Designing a minibinder for thiamine pyrophosphokinase

The target is thiamine pyrophosphokinase from Agaricales fungi, possibly just one domain of it. Its site combines a helix, bearing both hydrophobic and polar side chains, with a strand whose backbone is available for pairing.

Target sequence: MTISKNWTVDFLTSHESPHKRALVILNQPFSFDLLERVWDSSHWHCCADGGANRLLEVTAGTDKFIPDLIKGDLDSLKSNVQQHYSALGVPVIKDPDQDSTDLMKCIASLEEKEARDGQRYDIVILGGLAGRLDQTIHLLSYLHKLRKSRDDVFAVTDDNIGWVLDSNTP

Starting 78-residue binder: SIEEQIQSMSEEQLESMIEDLEEIVGGDPGFYERFMALLKTDRKEMRKELADFVDDFFKNGPDLVILSKEEIDEILSS

The two are predicted to dock like this:
Amino acid sequence: MTISKNWTVDFLTSHESPHKRALVILNQPFSFDLLERVWDSSHWHCCADGGANRLLEVTAGTDKFIPDLIKGDLDSLKSNVQQHYSALGVPVIKDPDQDSTDLMKCIASLEEKEARDGQRYDIVILGGLAGRLDQTIHLLSYLHKLRKSRDDVFAVTDDNIGWVLDSNTP
Amino acid sequence: SIEEQIQSMSEEQLESMIEDLEEIVGGDPGFYERFMALLKTDRKEMRKELADFVDDFFKNGPDLVILSKEEIDEILSS
Repeated sequence: MTISKNWTVDFLTSHESPHKRALVILNQPFSFDLLERVWDSSHWHCCADGGANRLLEVTAGTDKFIPDLIKGDLDSLKSNVQQHYSALGVPVIKDPDQDSTDLMKCIASLEEKEARDGQRYDIVILGGLAGRLDQTIHLLSYLHKLRKSRDDVFAVTDDNIGWVLDSNTP
Repeated sequence: SIEEQIQSMSEEQLESMIEDLEEIVGGDPGFYERFMALLKTDRKEMRKELADFVDDFFKNGPDLVILSKEEIDEILSS
């Protein structure tokens, strides 16, 4: 695959960006090195349910990685993880809607913040392109939908990065 | 592997994935025609053809870019 740059992957290179960036952490494995890169380049950090379990597991021994929000149906969030982040002042919001994924719930909260702030955020999703195929395809379907209202939505794992190009062509 | 995962899916998982795929491929006539055709085949044969379809879609899908670890490392080292 030829890598042709019509845009940049600044979140991987630690380059500064004039755009605000939101990180959503899914409940899938990732390395500390990847986490640090996407975290340091982001201005808002959210865990989708059990993504908080992964975050705490990877960052044990440091206080740097405190998310702005944990949201989801909370079925996979461990009680000790919830207690840990709640004690640090992190909102933990239960949304039991069975017709939306925890990622969708996190994006809904981001959209509320965008409306309040008057600022659009680029989105980086940590996870989703690894693990089960059906979950990966579901993520791609959602990226396709998000592209209709955003240009810069990326999904990244230690093994790959995916995004949807702006399709103005019939 | 993609085929192993598809063969192991429950009917509910498979149907959910098919719905998601239909959403993604609906804008590309070539992939859409191929996708609709494979859905008409026998269920066992369909799972095999779907694996080939998904693999091709990840590599050649319109509007979708997926970079491997090697490709990412190339970008970061340049």

Every structure and binding outcome here is computed rather than measured. Mutations are always in the binder, and residues numbered above 78 are always the target's. Each mutant is made from and compared with the running best, initially the starting design, and only improvements are carried forward.

What happens with Glu23 to Gln and Lys69 to His? Glu23, in helix 2, rests against target Lys145, while Lys69, in helix 5, pairs backbones with Asp159. Predicted binding is about the same. Gln23 only grazes the target. His69 contacts Asp158 through Asn160 and hydrogen-bonds to the Thr157 backbone, but packing lost nearby may offset this.

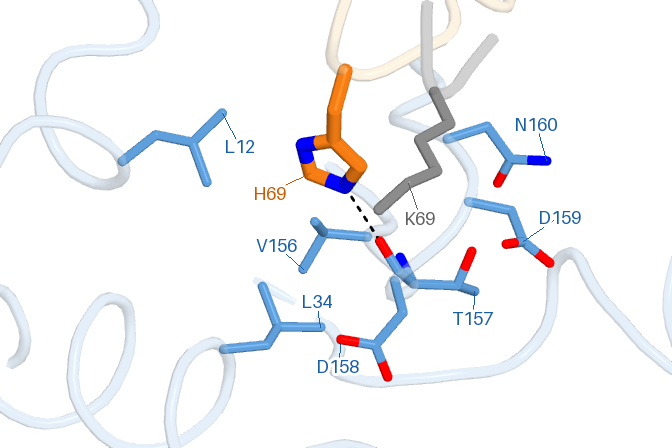
Lys69 to His, with the old side chain gray, the new one orange, and target residues, including Thr157 through Asp159, blue. Throughout, dashed lines are the polar contacts of just the one model drawn; some don't hold up in repeat predictions, and the text doesn't count them.

How do Ile24 to Leu and Phe58 to Leu fare? Ile24, in helix 2, meets target Leu140 and Ser141, and Phe58, in helix 4, covers Leu133, Ile137 and Leu140. Expected affinity hardly moves. Leu24 also reaches His144, perhaps compensating for the smaller Leu58, which only skims the hydrophobic patch.

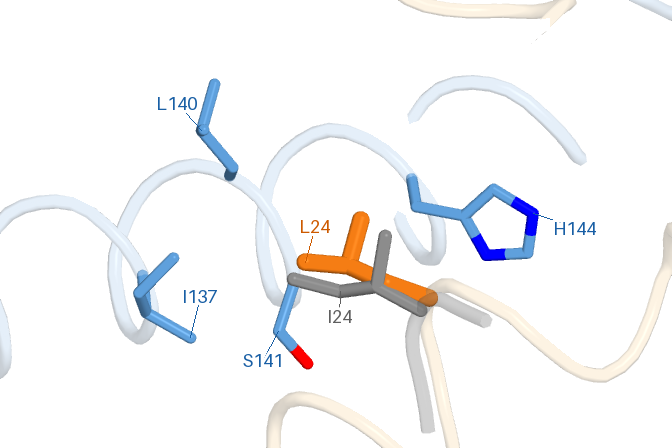
Ile24 to Leu beside target Leu140, Ser141 and His144.

What about Asp63 to Tyr and Ser68 to Asn? Loop residue Asp63 pairs backbones with target Leu165, and Ser68, in the binder's strand, brushes Asp159. The model sees little difference. Tyr63 adds contact with Ser167 and keeps the backbone bond, which needs no particular side chain, while Asn68 stays peripheral.

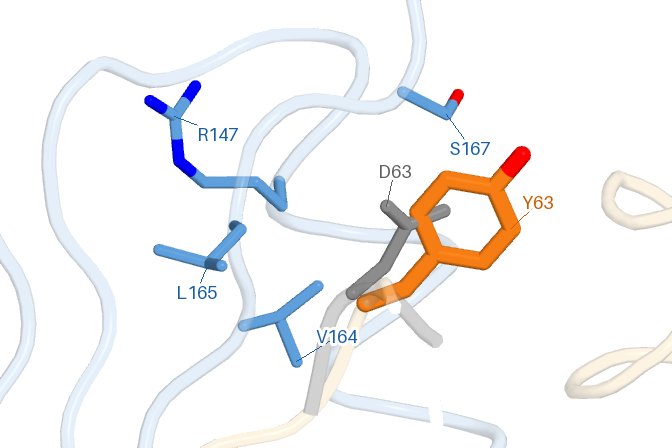
Asp63 to Tyr near target Leu165 and Ser167.

What follows from Glu23 to Tyr and Ser68 to Asp? Glu23 lies against target Lys145, and Ser68 scarcely reaches Asp159. Predicted binding is stronger, and this mutant becomes the running best. Tyr23 spans Ser141 and Lys145, and binder Asp20 gains a hydrogen bond to Ser141. Since Asp68 remains at the fringe, the broad aromatic ring seems the likelier contributor, though neither mutation is tested alone.

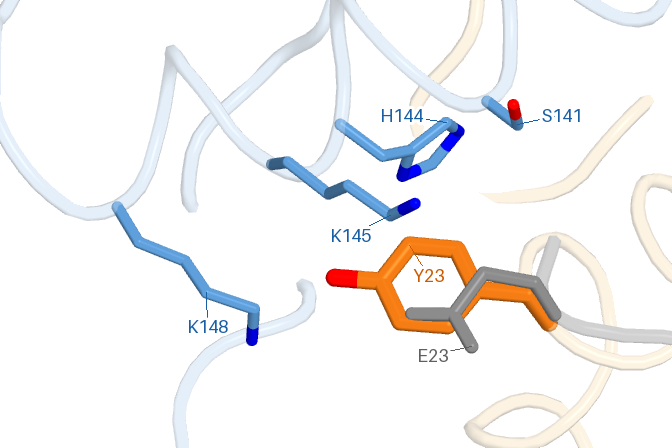
Glu23 to Tyr with target Ser141, His144, Lys145 and Lys148.

What do Ile6 to Val and Leu21 to His do? Ile6, in helix 1, touches target Leu133, and Leu21, in helix 2, touches Ile137. The predicted loss is large. The model cannot place the binder reliably, so the new contacts are unknown. Shortening one hydrophobic side chain and making another polar may undermine the interface or the binder's fold.

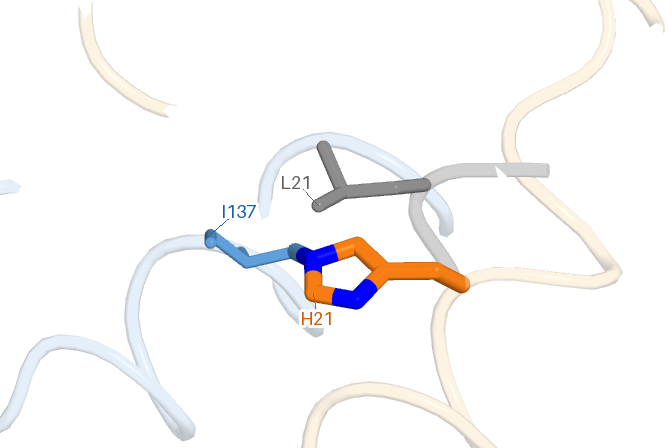
Leu21 to His beside target Ile137.

How does the design respond to Asp20 to Leu and Asp68 to His? Asp20, in helix 2, hydrogen-bonds to target His138 and Ser141, whereas Asp68 grazes Asp159 and Asn160. This mutant is much less likely to bind, by the model. His68 stays marginal. Leu20 keeps the packing, but its hydrocarbon side chain cannot form those hydrogen bonds, a plausible cause.

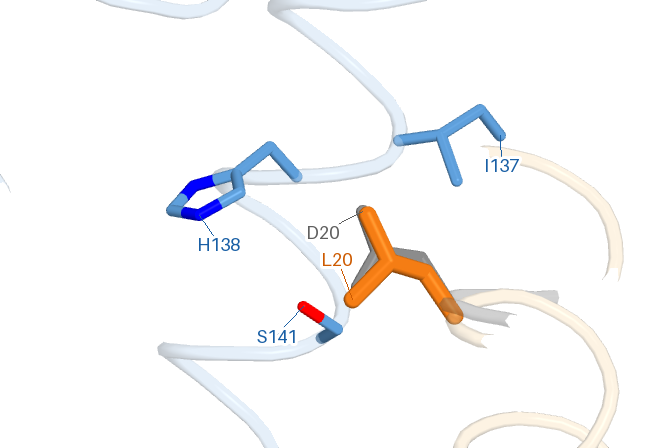
Asp20 to Leu with target Ile137, His138 and Ser141.

What comes of Phe57 to Tyr and Asp63 to Glu? Phe57, in helix 4, lightly touches target Leu140, and Asp63 bonds to Leu165 and rests on Ser167. Modelled affinity is essentially unchanged. Tyr57 brushes His144, and Glu63 leans on it while keeping the backbone bond, suggesting that both positions tolerate conservative swaps.

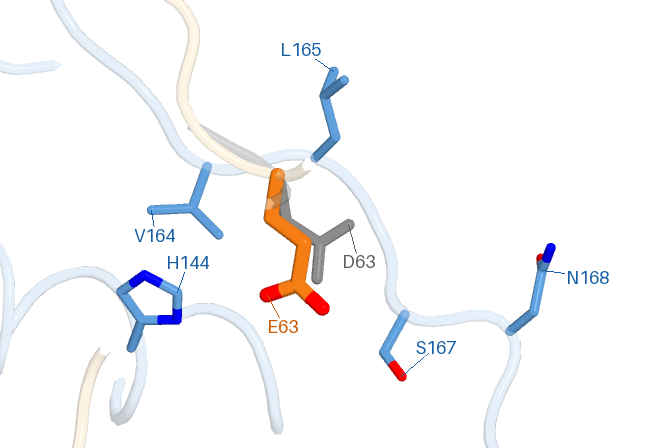
Asp63 to Glu near target His144, Leu165 and Ser167.

What is the effect of Asp20 to Gln and Leu67 to His? Asp20 bonds to target His138 and Ser141. Strand residue Leu67 lies against target Trp7 and Trp163 and pairs backbones with Ile161. Predicted binding is far weaker. Gln20 loses the His138 bond, and the more polar His67 gives up the tryptophans and the backbone pairing. Either could be responsible.

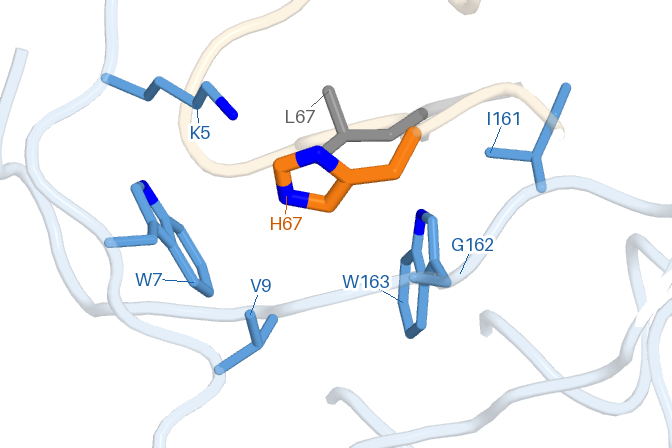
Leu67 to His with target Trp7, Ile161 and Trp163.

Where do Gln5 to Trp and Phe58 to Val lead? Gln5, in helix 1, hydrogen-bonds to the backbone of target Leu133, and Phe58 covers the adjoining hydrophobic patch. The pair is expected to reduce affinity sharply. No dependable arrangement emerges. Trp5 may be too bulky, and the short, branched Val58 may suit neither the patch nor its own helix.

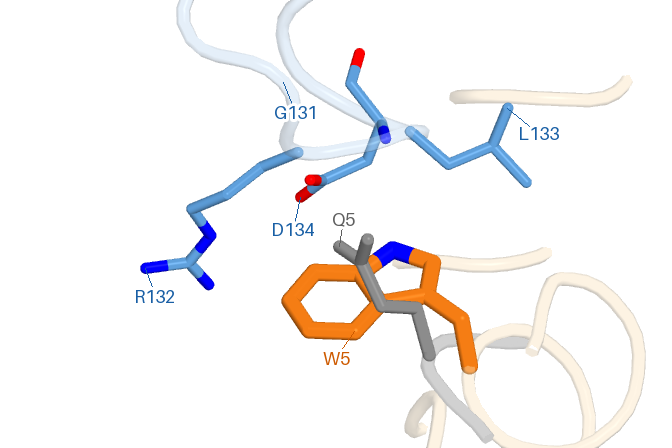
Gln5 to Trp near target Arg132, Leu133 and Asp134.

Do Val54 to Ile and Val65 to Ile make a difference? Val54, in helix 4, touches target Leu133, while strand residue Val65 pairs backbones with Trp163 and sits against it and Leu165. There is a predicted loss. Both larger side chains retain these interactions, so the contacts do not explain it.

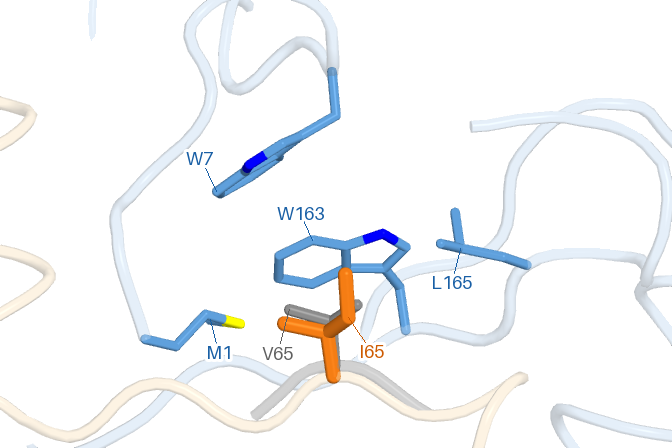
Val65 to Ile with target Met1, Trp7, Trp163 and Leu165.

What happens with Asp63 to Ser and Leu67 to Val? Asp63 meets target Leu165 and Ser167, and Leu67 meets target Trp7, Ile161 and Trp163. Predicted binding weakens. The backbone bonds survive and Ser63 hydrogen-bonds to His144, but the shorter side chains lose Ser167 and Trp7, which may outweigh that addition.

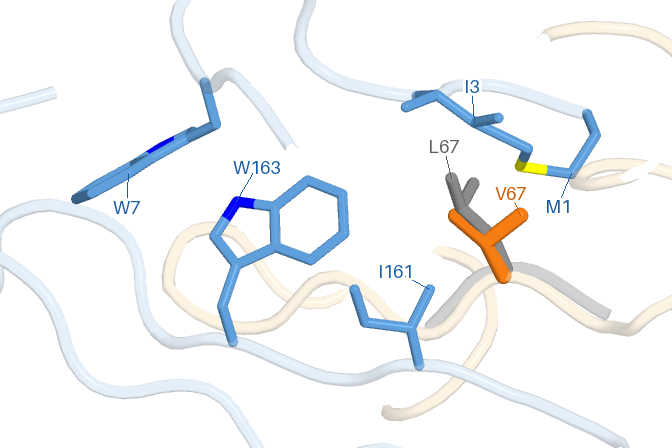
Leu67 to Val beside target Trp7, Ile161 and Trp163.

How about Asp20 to Arg with Val65 to Ile? Asp20 nestles among target Ile137, His138 and Ser141, and Val65 contacts Trp163 and Leu165. The model makes binding far less likely. Ile65 keeps its partners, but Arg20 holds only His138. A long, positive side chain probably fits poorly where the short acid bridged His138 and Ser141.

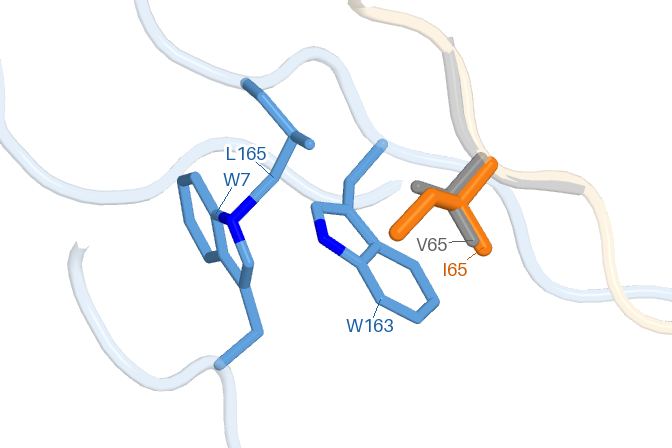
Val65 to Ile near target Trp7, Trp163 and Leu165.

What do Gln5 to Met and Leu21 to Thr bring? Gln5 bonds to the backbone of target Leu133, and Leu21 rests on Ile137. A large predicted loss results. Met5 still touches Leu133 but lacks the hydrogen bond, and the small, polar Thr21 hardly reaches Ile137. Both changes may loosen the hold on the target helix.

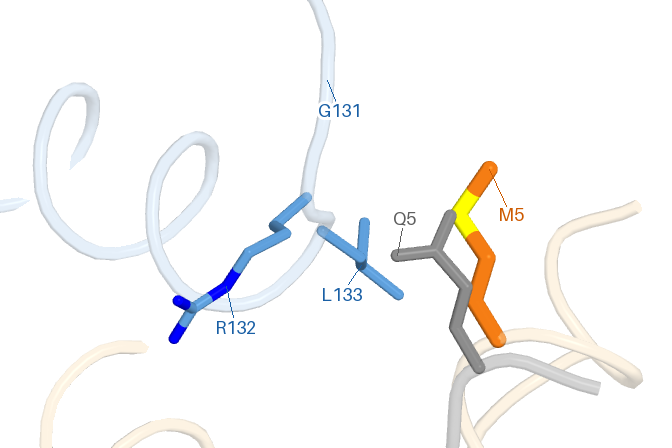
Gln5 to Met beside target Gly131, Arg132 and Leu133.

How does Phe57 to Leu combine with Val65 to Ile? Phe57 skims target Leu140, and Val65 lies on Trp163 and Leu165. Expected affinity stays about level. Leu57 makes no lasting target contact and Ile65 preserves the strand interactions, suggesting that the ring at 57 is dispensable and Ile65 can be tolerated.

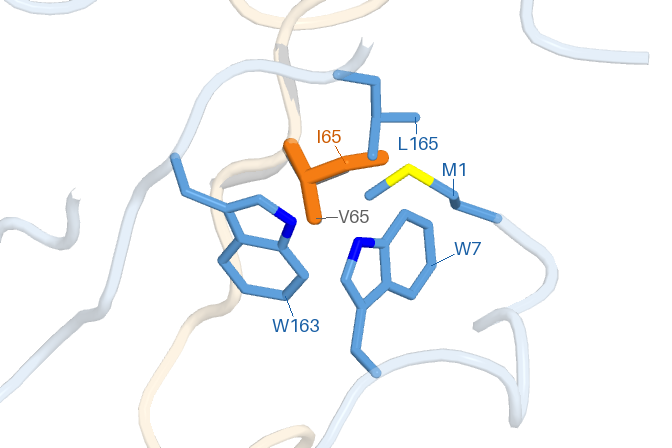
Val65 to Ile among target Met1, Trp7, Trp163 and Leu165.

What results from Met9 to Arg and Ile66 to Phe? Loop residue Met9 contacts target Leu133 and Asp134, and strand residue Ile66 brushes Asn160 through Gly162. Predicted binding is much weaker. Arg9 forms a salt bridge with Asp134 but leaves Leu133 and approaches the positive Arg132, while Phe66 meets Leu129 and Asn160. Charge repulsion, along with the loss of binder Asp20's bond to Ser141, may outweigh the new contacts.

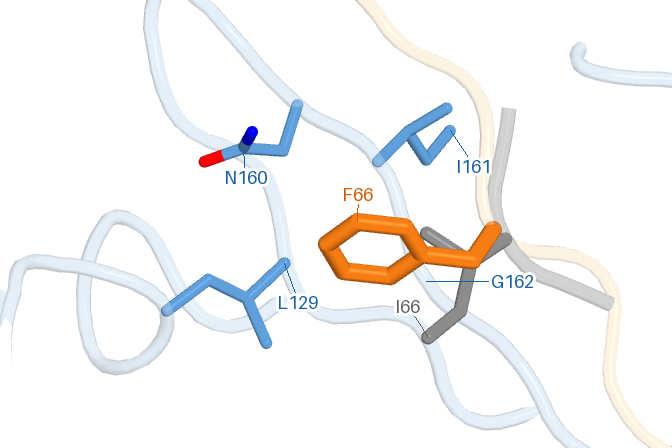
Ile66 to Phe with target Leu129 and Asn160 through Gly162.

What about Tyr23 to Glu with Val65 to Ile? Tyr23 spans target Ser141 and Lys145, and Val65 touches Trp163 and Leu165. These mutations are expected to reduce affinity. Ile65 adds target Trp7, but Glu23 retains only Lys145, and binder Asp20 loses its Ser141 bond. This fits a useful role for tyrosine, although Ile65 may share responsibility.

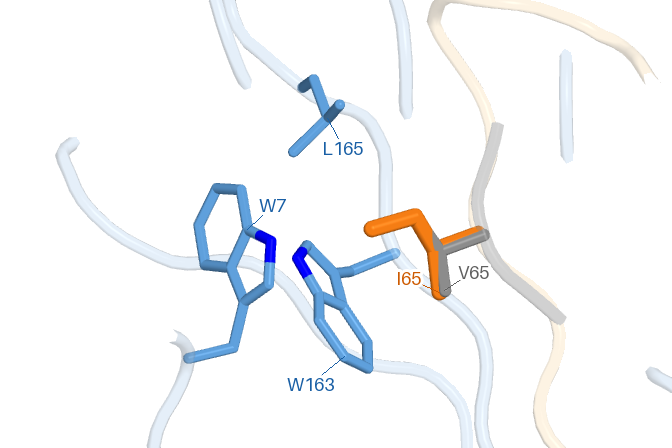
Val65 to Ile beside target Trp7, Trp163 and Leu165.

How do Gln13 to Glu and Met17 to Tyr, both in helix 2, fare? Gln13 grazes target Arg132 and Asp134, while Met17 fits against Leu133, Asp134 and Ile137. The predicted loss is severe. The model settles on no trustworthy complex. A rigid ring may not fit where flexible methionine does, and Glu13 might repel Asp134.

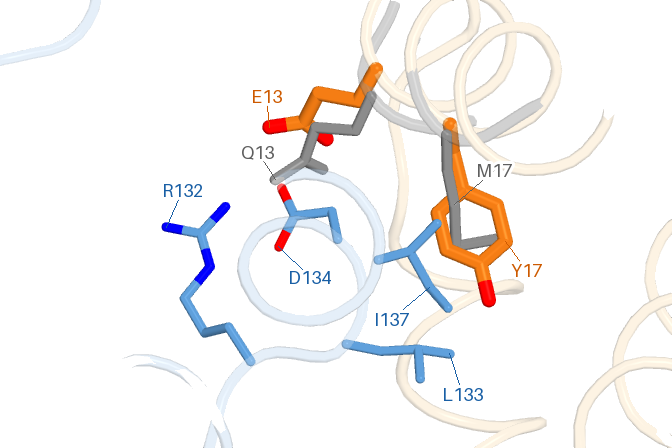
Met17 to Tyr and Gln13 to Glu near target Arg132, Leu133, Asp134 and Ile137.

What follows from Asp63 to Arg and Lys69 to Arg? The old residues pair backbones with target Leu165 and Asp159, respectively. The mutations are expected to enhance affinity, and both enter the running best. With those pairings intact, Arg63 lies along His144, Val164, Leu165 and Ser167, hydrogen-bonding to His144 and the Leu165 backbone. Arg69 bonds to the Asp158 backbone, and the backbone of binder Pro62 bonds to His144. Arginine's reach and hydrogen-bond donors probably help, though the two contributions cannot be separated.

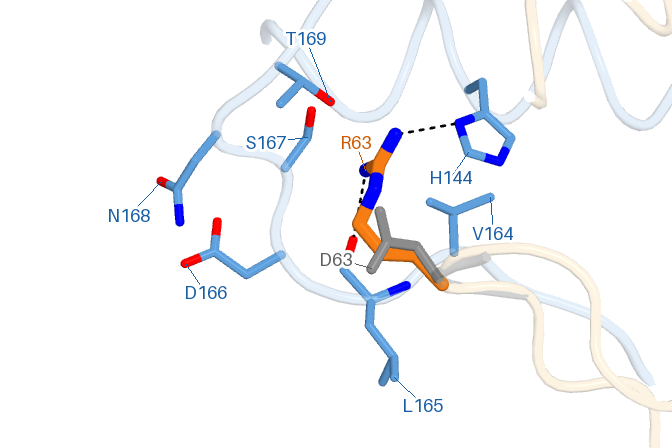
Asp63 to Arg with target His144, Val164, Leu165 and Ser167.

This mutant is the overall best, with far stronger predicted binding than the start. It carries Glu23 to Tyr, Asp63 to Arg, Ser68 to Asp and Lys69 to Arg.

Final sequence: SIEEQIQSMSEEQLESMIEDLEYIVGGDPGFYERFMALLKTDRKEMRKELADFVDDFFKNGPRLVILDREEIDEILSS

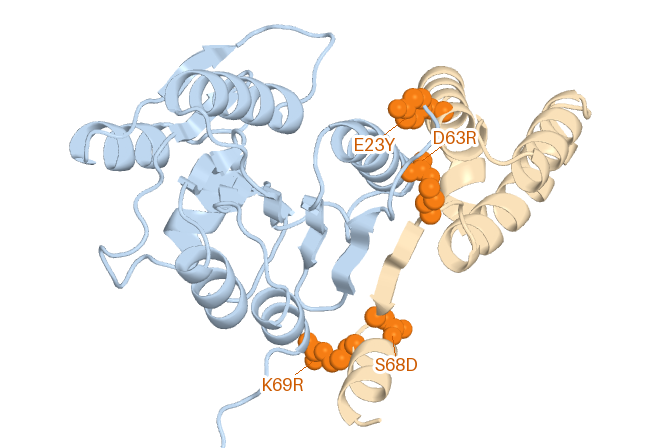
The final complex, with the target pale blue, the binder pale orange, and side chains that differ from the start as orange spheres.

The predictions favor a binder that grips both the target's helix and its strand, though paired mutations make each position's role an inference. On the helix, they favor hydrophobic side chains at binder positions 6, 9, 17, 21, 24, 54 and 58, covering target Leu133, Ile137 and Leu140. Around that patch, they favor Gln5 bonding to the Leu133 backbone, a short Asp20 bridging His138 and Ser141, and an aromatic Tyr23, which in the final model also bonds to Lys148.

Along the strand, they favor backbone pairing through binder positions 63, 65, 67 and 69, with hydrophobic Val65 and Leu67 against target Trp163 and an arginine at each end. Binder positions 57 and 68 appear more forgiving. The predictions argue against replacing Asp20, putting polar residues at 21 or 67, shortening Leu67, adding bulky rings at 5 or 17, or placing positive charge beside target Arg132.